Fitting a minibinder to a bacterial RidA family protein

A binding site made mostly of loops, with charged side chains beside small nonpolar patches and exposed backbone, poses a mixed chemical problem. A binder has to cover the nonpolar surface without stranding charges or hydrogen-bonding groups away from water. Here the site belonged to a bacterial RidA family protein, and the binder was a 69-residue minibinder. All structures and effects on binding were computed, and none was measured.

Target sequence: MPRTRRRAPASPAISTARIFSSNSSSPPAATGENEHMDIVKLGRVTRPGGPNIALGAATSELVSVCLTAPDKSGTLAEQTIGILDVIESHFKTVGSSRAKLLMVQVWLAEISQFAEFRDAWNTWIEGHEPPALSVVTGTTARRDCLVEIRAYAAP

Starting binder: MKMYRIVWSEARITDGKGKETILLVLTEDINPITLEEAEQEKQLDIEWLKEKFPGSTVTIEYGLVEVEV

Predicted structure:
């Protein structure tokens, strides 16, 4: 049994700038190189009367996106797929995709709809290594908002 | 007829002891509605939340943005 197994190198550009490494007790000293980590905002929303938000953000190390379905007229499965496709479209703007998911958090308005969520999820992720997944319940402000999803991926 | 998109929603739920729960939906809806439809949706949300939180009062606010022609 071979002990040497090579993983194909990542095709996307590999970030070499690491400002916050794994060493949690002693952050790197401030340097003159890249004084600020570049942060890209995804889906910024400015509107009267409400909080100004972005749907997500990315650094060279991590991208995240969180939303409810823009089209709330659909079934739980349709809202689930709709959210996941929007998340992936944002991921793709920074070189990510569903193949690079690290963690997905799901809130369902009704736990009785878990089987419908599971079937939509399994179809959407088919052919890819799945991420960590957490599915819990949560009440939303709207009866037609059946699901909210937050996802994290590598750029 | 003027049409709008719901760009955020807030529910305030106050129980019999005065404890508030605040719920938000912050993603903008894609499907436009009229002001009359928005009021109807708010009433449906109120009734739905009252069933989940018996004995509470519920108020709903929508942020609305007019759809450009």
């Amino acid at each position: 049994m071979p002990r040497t197994r090579r993983r194909a190198p990542a095709s996307p550009a590999i970030s070499t700038a690491r400002i916050f490494s794994s060493n949690s007790s002693s952050p790197p000293a401030a340097t003159g190189e890249n004084e600020h980590m570049d942060i890209v905002k995804l889906g910024r929303v400015t509107r009267p009367g409400g909080p100004n938000i972005a749907l997500g953000a990315a650094t060279s190390e991590l991208v995240s996106v969180c939303l409810t379905a823009p089209d709330k007229s659909g079934t739980l499965a349709e809202q689930t797929i709709g959210i996941l496709d929007v998340i992936e479209s944002h991921f793709k703007t920074v070189g990510s995709s569903r193949a690079k998911l690290l963690m997905v958090q799901v809130w369902l308005a009704e736990i009785s709809q878990f089987a419908e969520f599971r079937d939509a999820w399994n179809t959407w992720i088919e052919g890819h290594e799945p991420p960590a997944l957490s599915v819990v319940t949560g009440t939303t402000a709207r009866r037609d908002c059946l699901v909210e999803i937050r996802a994290y991926a590598a750029p | 007829m003027k049409m709008y998109r719901i760009v955020w929603s807030e529910a305030r739920i106050t129980d019999g002891k005065g404890k508030e729960t605040i719920l938000l939906v912050l993603t903008e809806d894609i499907n436009p509605i009229t002001l009359e439809e928005a009021e109807q949706e708010k009433q449906l949300d109120i009734e739905w939340l009252k069933e989940k939180f018996p004995g509470s009062t519920v108020t709903i606010e929508y942020g609305l943005v007019e759809v450009e022609v």

Each mutant was built on the best design so far, called the template, and compared with it. Mutations always refer to the binder.

The first mutant was W8M/K52L. In the binder's first strand, W8 lay against target R47, G49 and G50 and hydrogen-bonded to the P48 backbone, while the helix residue K52 paired with target E110. Under these mutations, the interface was predicted to become much weaker. M8 reached target V45 and R47, the salt bridge vanished and the binder shifted. Losing either the flat ring or the charge pair may have loosened it.

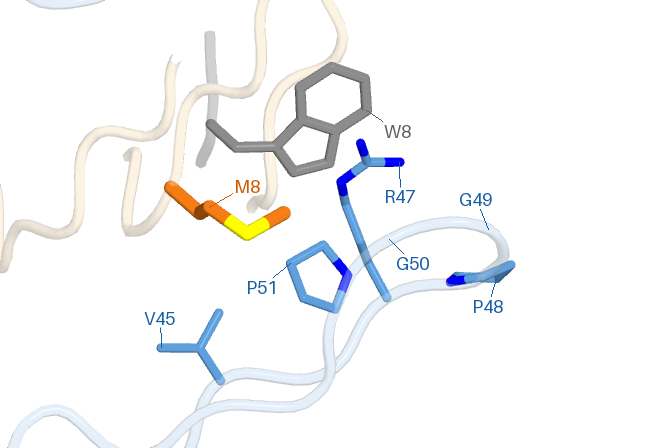
W8M is shown with the old side chain gray, the new one orange and target residues, including R47, P48, G49 and G50, blue. Only one of the repeated predictions is pictured each time, with dashes for its possible hydrogen bonds; some don't hold up in repeat predictions, and the text doesn't count them.

W8Y/V25E changed the same tryptophan along with V25, which packed from the second strand against target A141, R142 and C145. The predicted binding outlook was strongly negative. Y8 left the target's glycines, and binder V7 lost its hold on target R47. E25 gained a salt bridge to target K72 and a hydrogen bond to T68, apparently too little compensation.

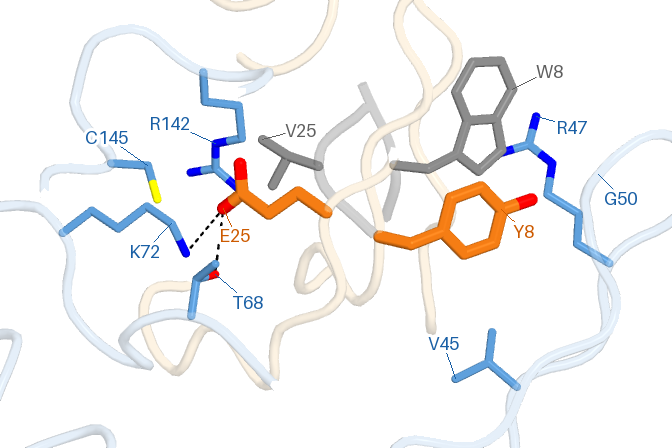
W8Y and V25E are shown with target R47, G50, T68, K72, R142 and C145.

In L23M/I60V, the leucine had rested on target T139, T140 and A141, while the third-strand isoleucine only grazed A141. The pair was predicted to weaken binding greatly. M23 kept the same partners and V60 had no steady contact, so the contacts hardly explain a loss this large.

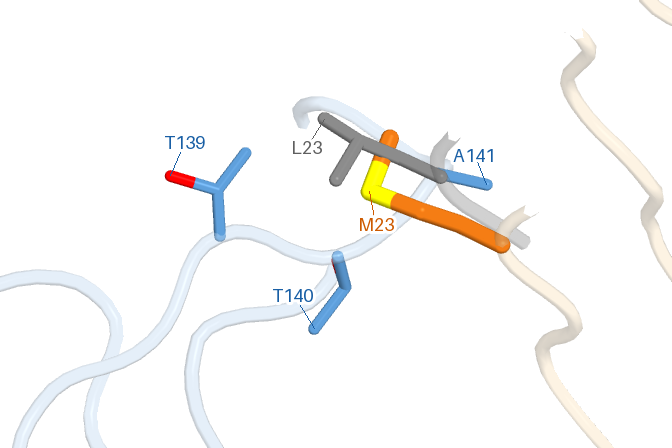
L23M is shown beside target T139, T140 and A141.

W8L/V65W replaced the ring over the target's glycines and a third-strand valine that brushed target P48. Modelled binding fell far below that of the template. L8 touched target I53 and W65 touched V45, in a shifted pose without the backbone hydrogen bond from binder V7 to target R47. A tryptophan elsewhere apparently could not stand in for W8.

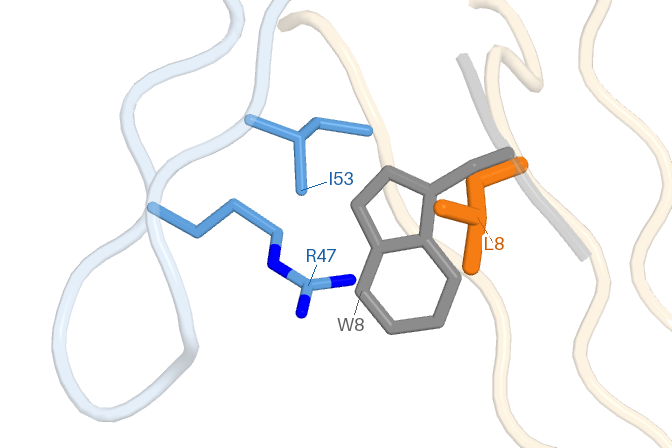
W8L is shown near target R47 and I53, with the old binder laid onto the new pose.

L26F/Y62F altered a loop leucine that packed against target P51 and I53 and bonded through its backbone to R47, plus a tyrosine at the edge of target R142. The interface was predicted to become weaker. F26 kept the packing but lost the hydrogen bond, and F62 had no steady partner. The larger ring may have displaced the loop backbone.

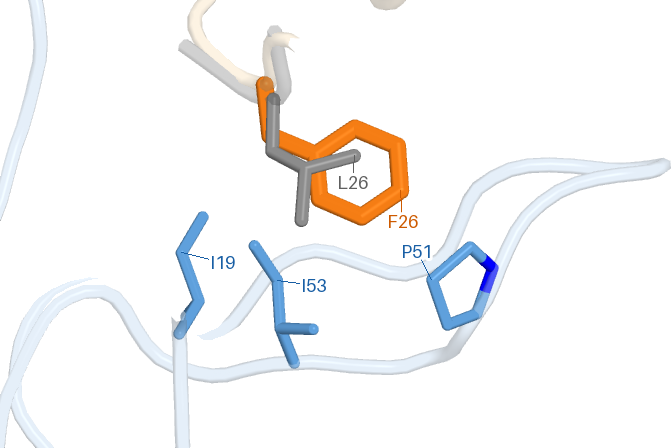
L26F is shown with target P51 and I53, with the old binder overlaid on the new pose.

L24M/W48N changed a second-strand leucine that scarcely reached target A141 and a helix tryptophan lying on target R142 and R143. The computed outlook for binding was positive, and this mutant became the template. M24 now packed against target P51, while N48 retained contact with R143. Added packing or reduced bulk beside the arginines could have helped, but neither mutation was tested alone.

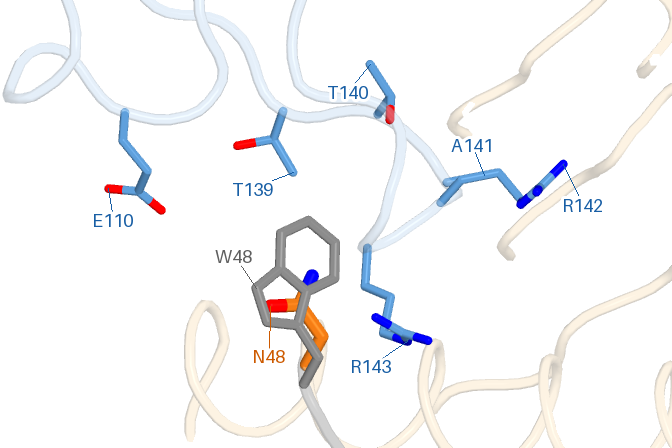
W48N is shown with target E110 and T139 through R143.

A11L/L23V involved two strand residues, the alanine touching target A141 and the leucine spanning T139 to A141. Together the mutations were predicted to weaken binding sharply. L11 still met target A141, but V23 reached only T140, and binder V25 lost target R142. Redistributing bulk probably spoiled a close fit.

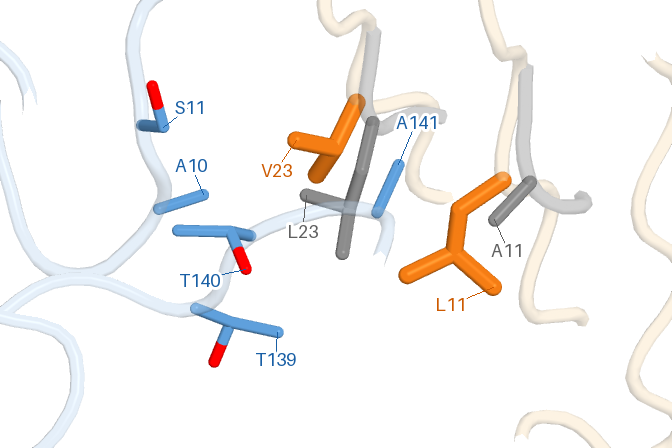
A11L and L23V are shown with target T139, T140 and A141.

Before S9L/V65F, the first-strand serine contacted target R142 and the valine contacted target P48. In the model, binding moved steeply downward. L9 covered target A141 and R142, while F65 found no steady partner. Binder A11, L23 and V25 each lost a contact, suggesting that the leucine crowded its neighbors.

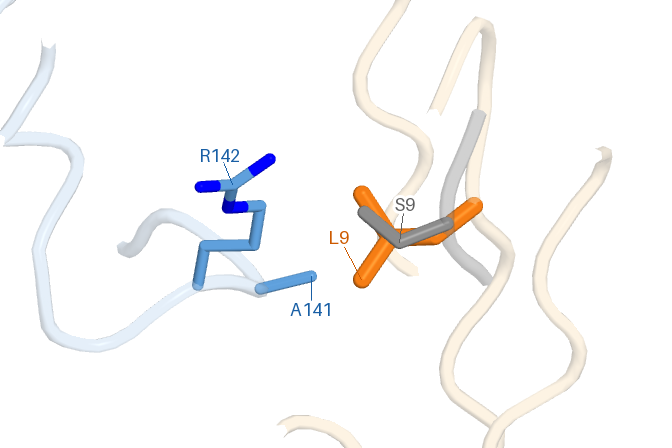
S9L is shown beside target A141 and R142.

E28D/L49N changed two marginal contacts, a loop glutamate near target P70 and a helix leucine near target T139 to A141. A weaker interface was predicted. D28 touched target V45 and N49 hydrogen-bonded to the A141 backbone, but binder L26 and T27 lost their respective bonds to target R47 and the T68 backbone. Disturbing that binder loop probably outweighed the gains.

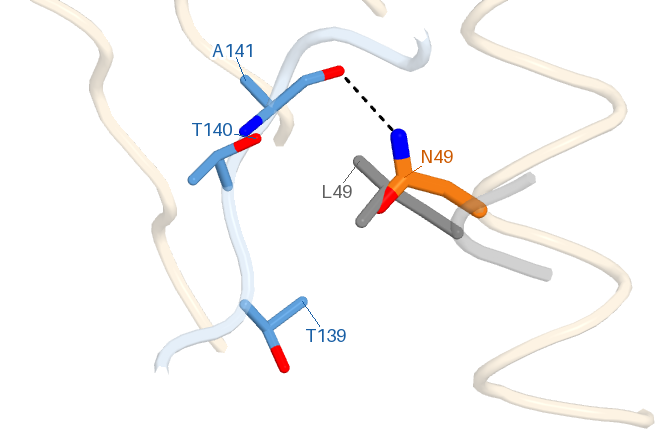
L49N is shown with target T139, T140 and A141.

L26F/K52H revisited the leucine on target P51 and I53 and the lysine paired with target E110. The predicted outlook was negative. H52 touched target T139 in place of the salt bridge, the F26 backbone switched from target R47 to T68, and binder T27 lost several contacts. Both the missing charge pair and the rearranged loop were plausible causes.

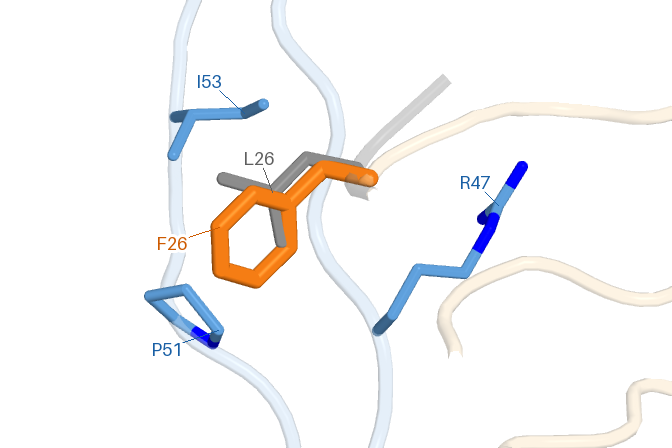
L26F is shown with target R47, P51 and I53.

In V7S/E41R, the first-strand valine had held target R47 through packing and a backbone hydrogen bond. The helix glutamate had paired with target R143 but sat near the like charge of D144. These mutations were predicted to strengthen binding, and they joined L24M/W48N in the template. S7 kept the backbone bond and added another hydrogen bond to target R47. R41 formed a salt bridge with target D144, though it lay near R142. Turning repulsion from that aspartate into attraction may have helped, as may the extra bond.

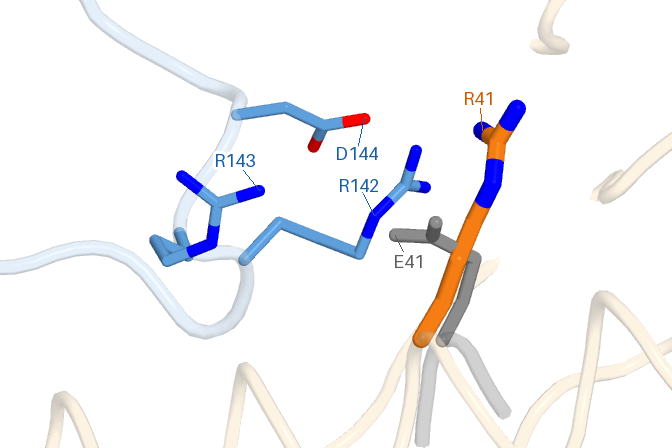
E41R is shown with target R142, R143 and D144.

L26E/E28Q placed a charge where leucine had covered target P51 and I53, and removed one near target P70. Modelled binding moved downward from the new template. E26 kept the packing and formed a salt bridge with target R47, yet its backbone bond to that arginine disappeared, as did the side-chain bond from binder S7. Q28 remained peripheral. The charge pair seemed a poor trade for those bonds.

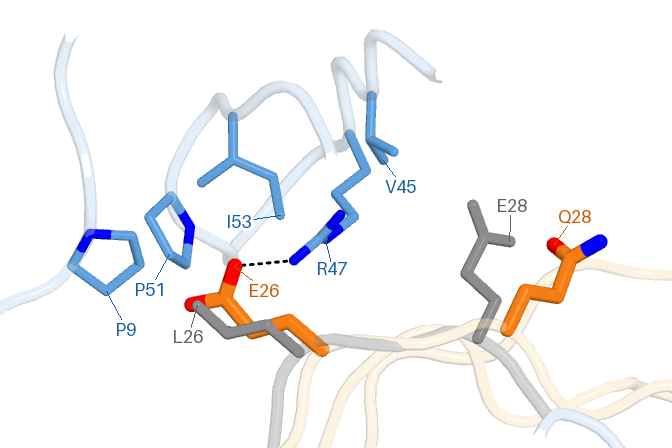
L26E and E28Q are shown with target V45, R47, P51 and I53.

S7V/L26V changed the two residues whose backbones bonded to target R47, restoring the original valine at position 7. The predicted interface became neither noticeably stronger nor weaker, so the template was retained. Both backbone bonds survived, and V26 still covered target P51 and I53. The serine hydroxyl appeared dispensable, hinting that E41R mattered more in the earlier gain, although L26V clouded that comparison.

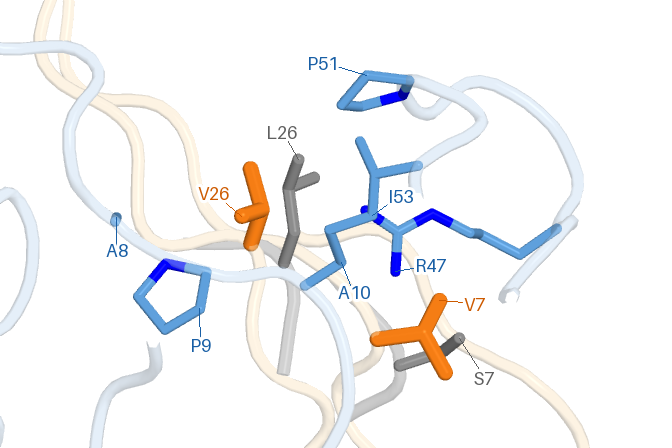
S7V and L26V are shown with target R47, P51 and I53.

W8F/L44E exchanged the tryptophan on target R47, G49 and G50 and a helix leucine on target R143. The computed outlook was about neutral, and the template stayed. F8 kept all three partners, and E44 formed a salt bridge with target R143. Phenylalanine probably supplied enough flat surface to cover the glycines, whose backbone is unshielded by side chains.

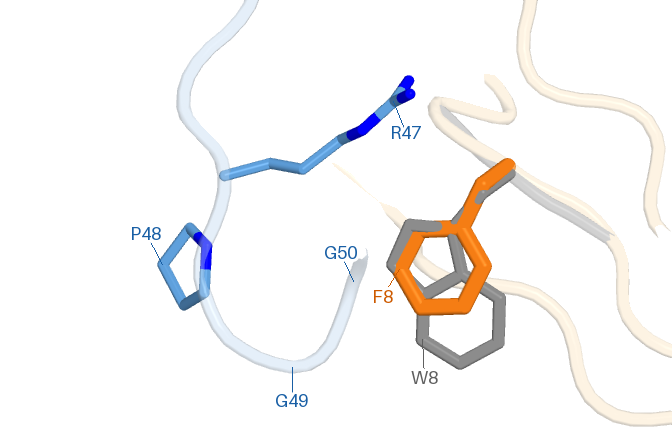
W8F is shown against target R47 through G50.

L23E/L49I altered two leucines facing target T139 to A141, the first packed firmly and the second barely in reach. The pair was predicted to weaken binding severely. In a shifted pose, E23 paired with target R143, I49 met target D144, and binder S7 lost both bonds to target R47. The carboxylate probably favored an arginine over burial on an uncharged patch.

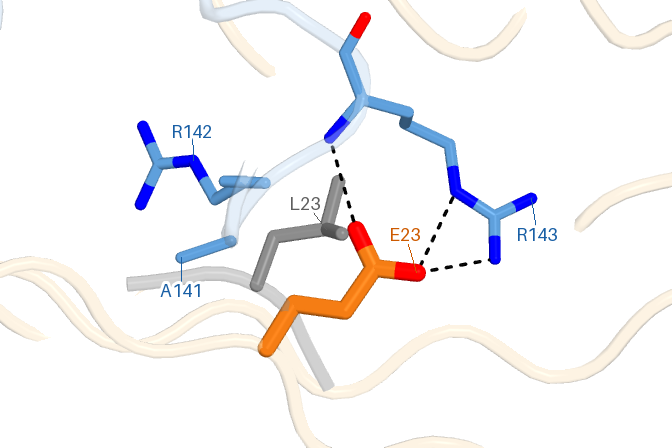
L23E is shown with target A141, R142 and R143, with the old binder laid onto the new pose.

D29Q/D45E changed a loop aspartate that bridged target K72 and R142, and a helix aspartate that touched R142 and hydrogen-bonded to the target's R143 backbone. Predicted binding dropped far below that of the template. The model could not place this mutant reliably, so its contacts were unknown. Removing the bridging charge or lengthening the helix side chain could each have been costly.

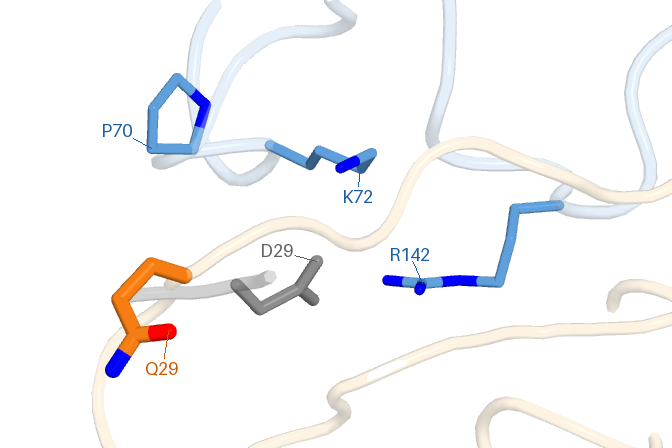
D29Q is shown with target P70, K72 and R142, with the mutant laid onto the earlier pose.

W8N/E28L replaced the ring on the target's glycine loop and the glutamate skimming target P70. Under these mutations, the interface was expected to weaken. Neither new side chain made more than a glancing contact, and binder S7 and S9 lost hydrogen bonds to target R47 and R142, respectively. Asparagine was probably too small and polar to replace the ring.

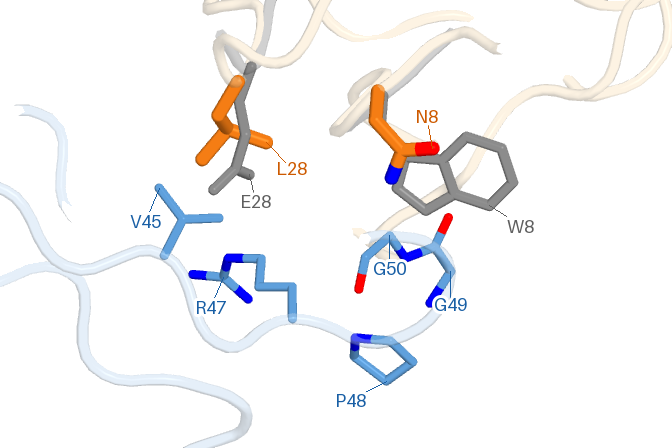
W8N and E28L are shown with target V45 and R47 through G50.

L26F/R41I changed the leucine on target P51 and I53 together with the arginine paired with target D144. The modelled outlook was strongly negative. I41 only grazed target R142, and F26 packed against target R47 without the backbone bond. Every mutant carrying F26 had lost that bond, and removing the salt bridge may have deepened the loss here.

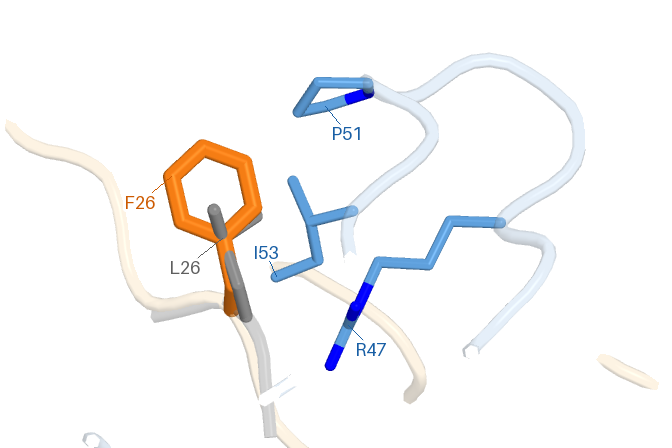
L26F is shown among target R47, P51 and I53.

In I30P/Y62Q, the loop isoleucine had packed against target P70 and D71 and shared a backbone hydrogen bond with P70, while the tyrosine rested on target R142. The mutations were predicted to weaken binding greatly. P30 touched only target D71, Q62 had no steady contact, and binder L26 lost its bond to target R47. Proline lacks an amide hydrogen and restricts the backbone, which probably disrupted the loop.

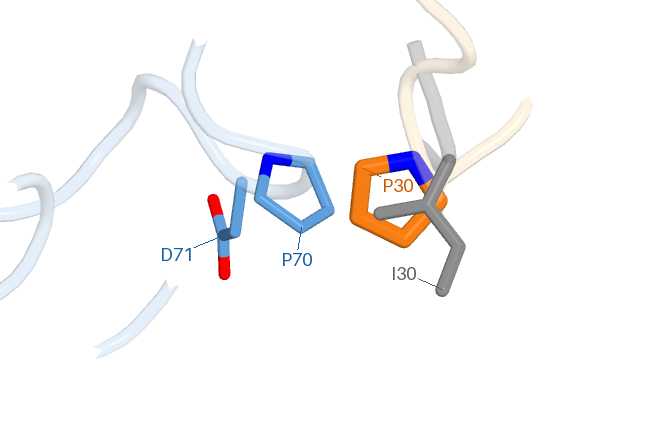
I30P is shown with target P70 and D71, with the old binder overlaid on the new pose.

The best design overall carried V7S/L24M/E41R/W48N. It was predicted to bind better than the starting binder, with a confidently modelled interface.

Final binder: MKMYRISWSEARITDGKGKETILMVLTEDINPITLEEAEQRKQLDIENLKEKFPGSTVTIEYGLVEVEV

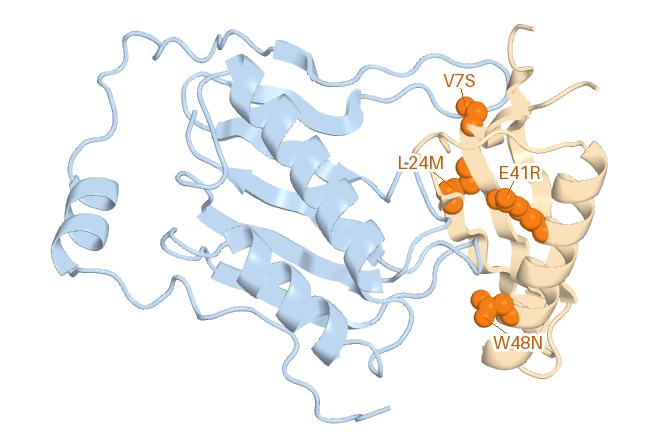
The final complex is shown with the target pale blue, the binder pale orange and the side chains that differ from the start as orange spheres.

Because the mutations came in pairs, preferences at single positions remain inferences. The predictions favored a binder that held target R47 through the backbones of positions 7 and 26, with serine or valine at 7 and leucine or valine at 26. They favored tryptophan or phenylalanine at 8 over target G49 and G50, and leucine at 23 on target T139 to A141, with compact S9, A11 and V25 nearby. In the binder loop, the better designs kept T27 bonded to target T68, an acidic D29 between target K72 and R142, and a backbone amide at 30 for target P70. Along the helix they paired K52 with target E110 and R41 with target D144, and kept D45 on the target's R143 backbone. M24 and N48 were favored together.

The predictions disfavored mutants with tyrosine or a nonaromatic residue at 8, phenylalanine or glutamate at 26, extra bulk at 9 or 11, glutamate at 25, proline at 30, or any tested replacement of L23. New salt bridges did not rescue predicted binding when the backbone hydrogen bonds to target R47 were disturbed.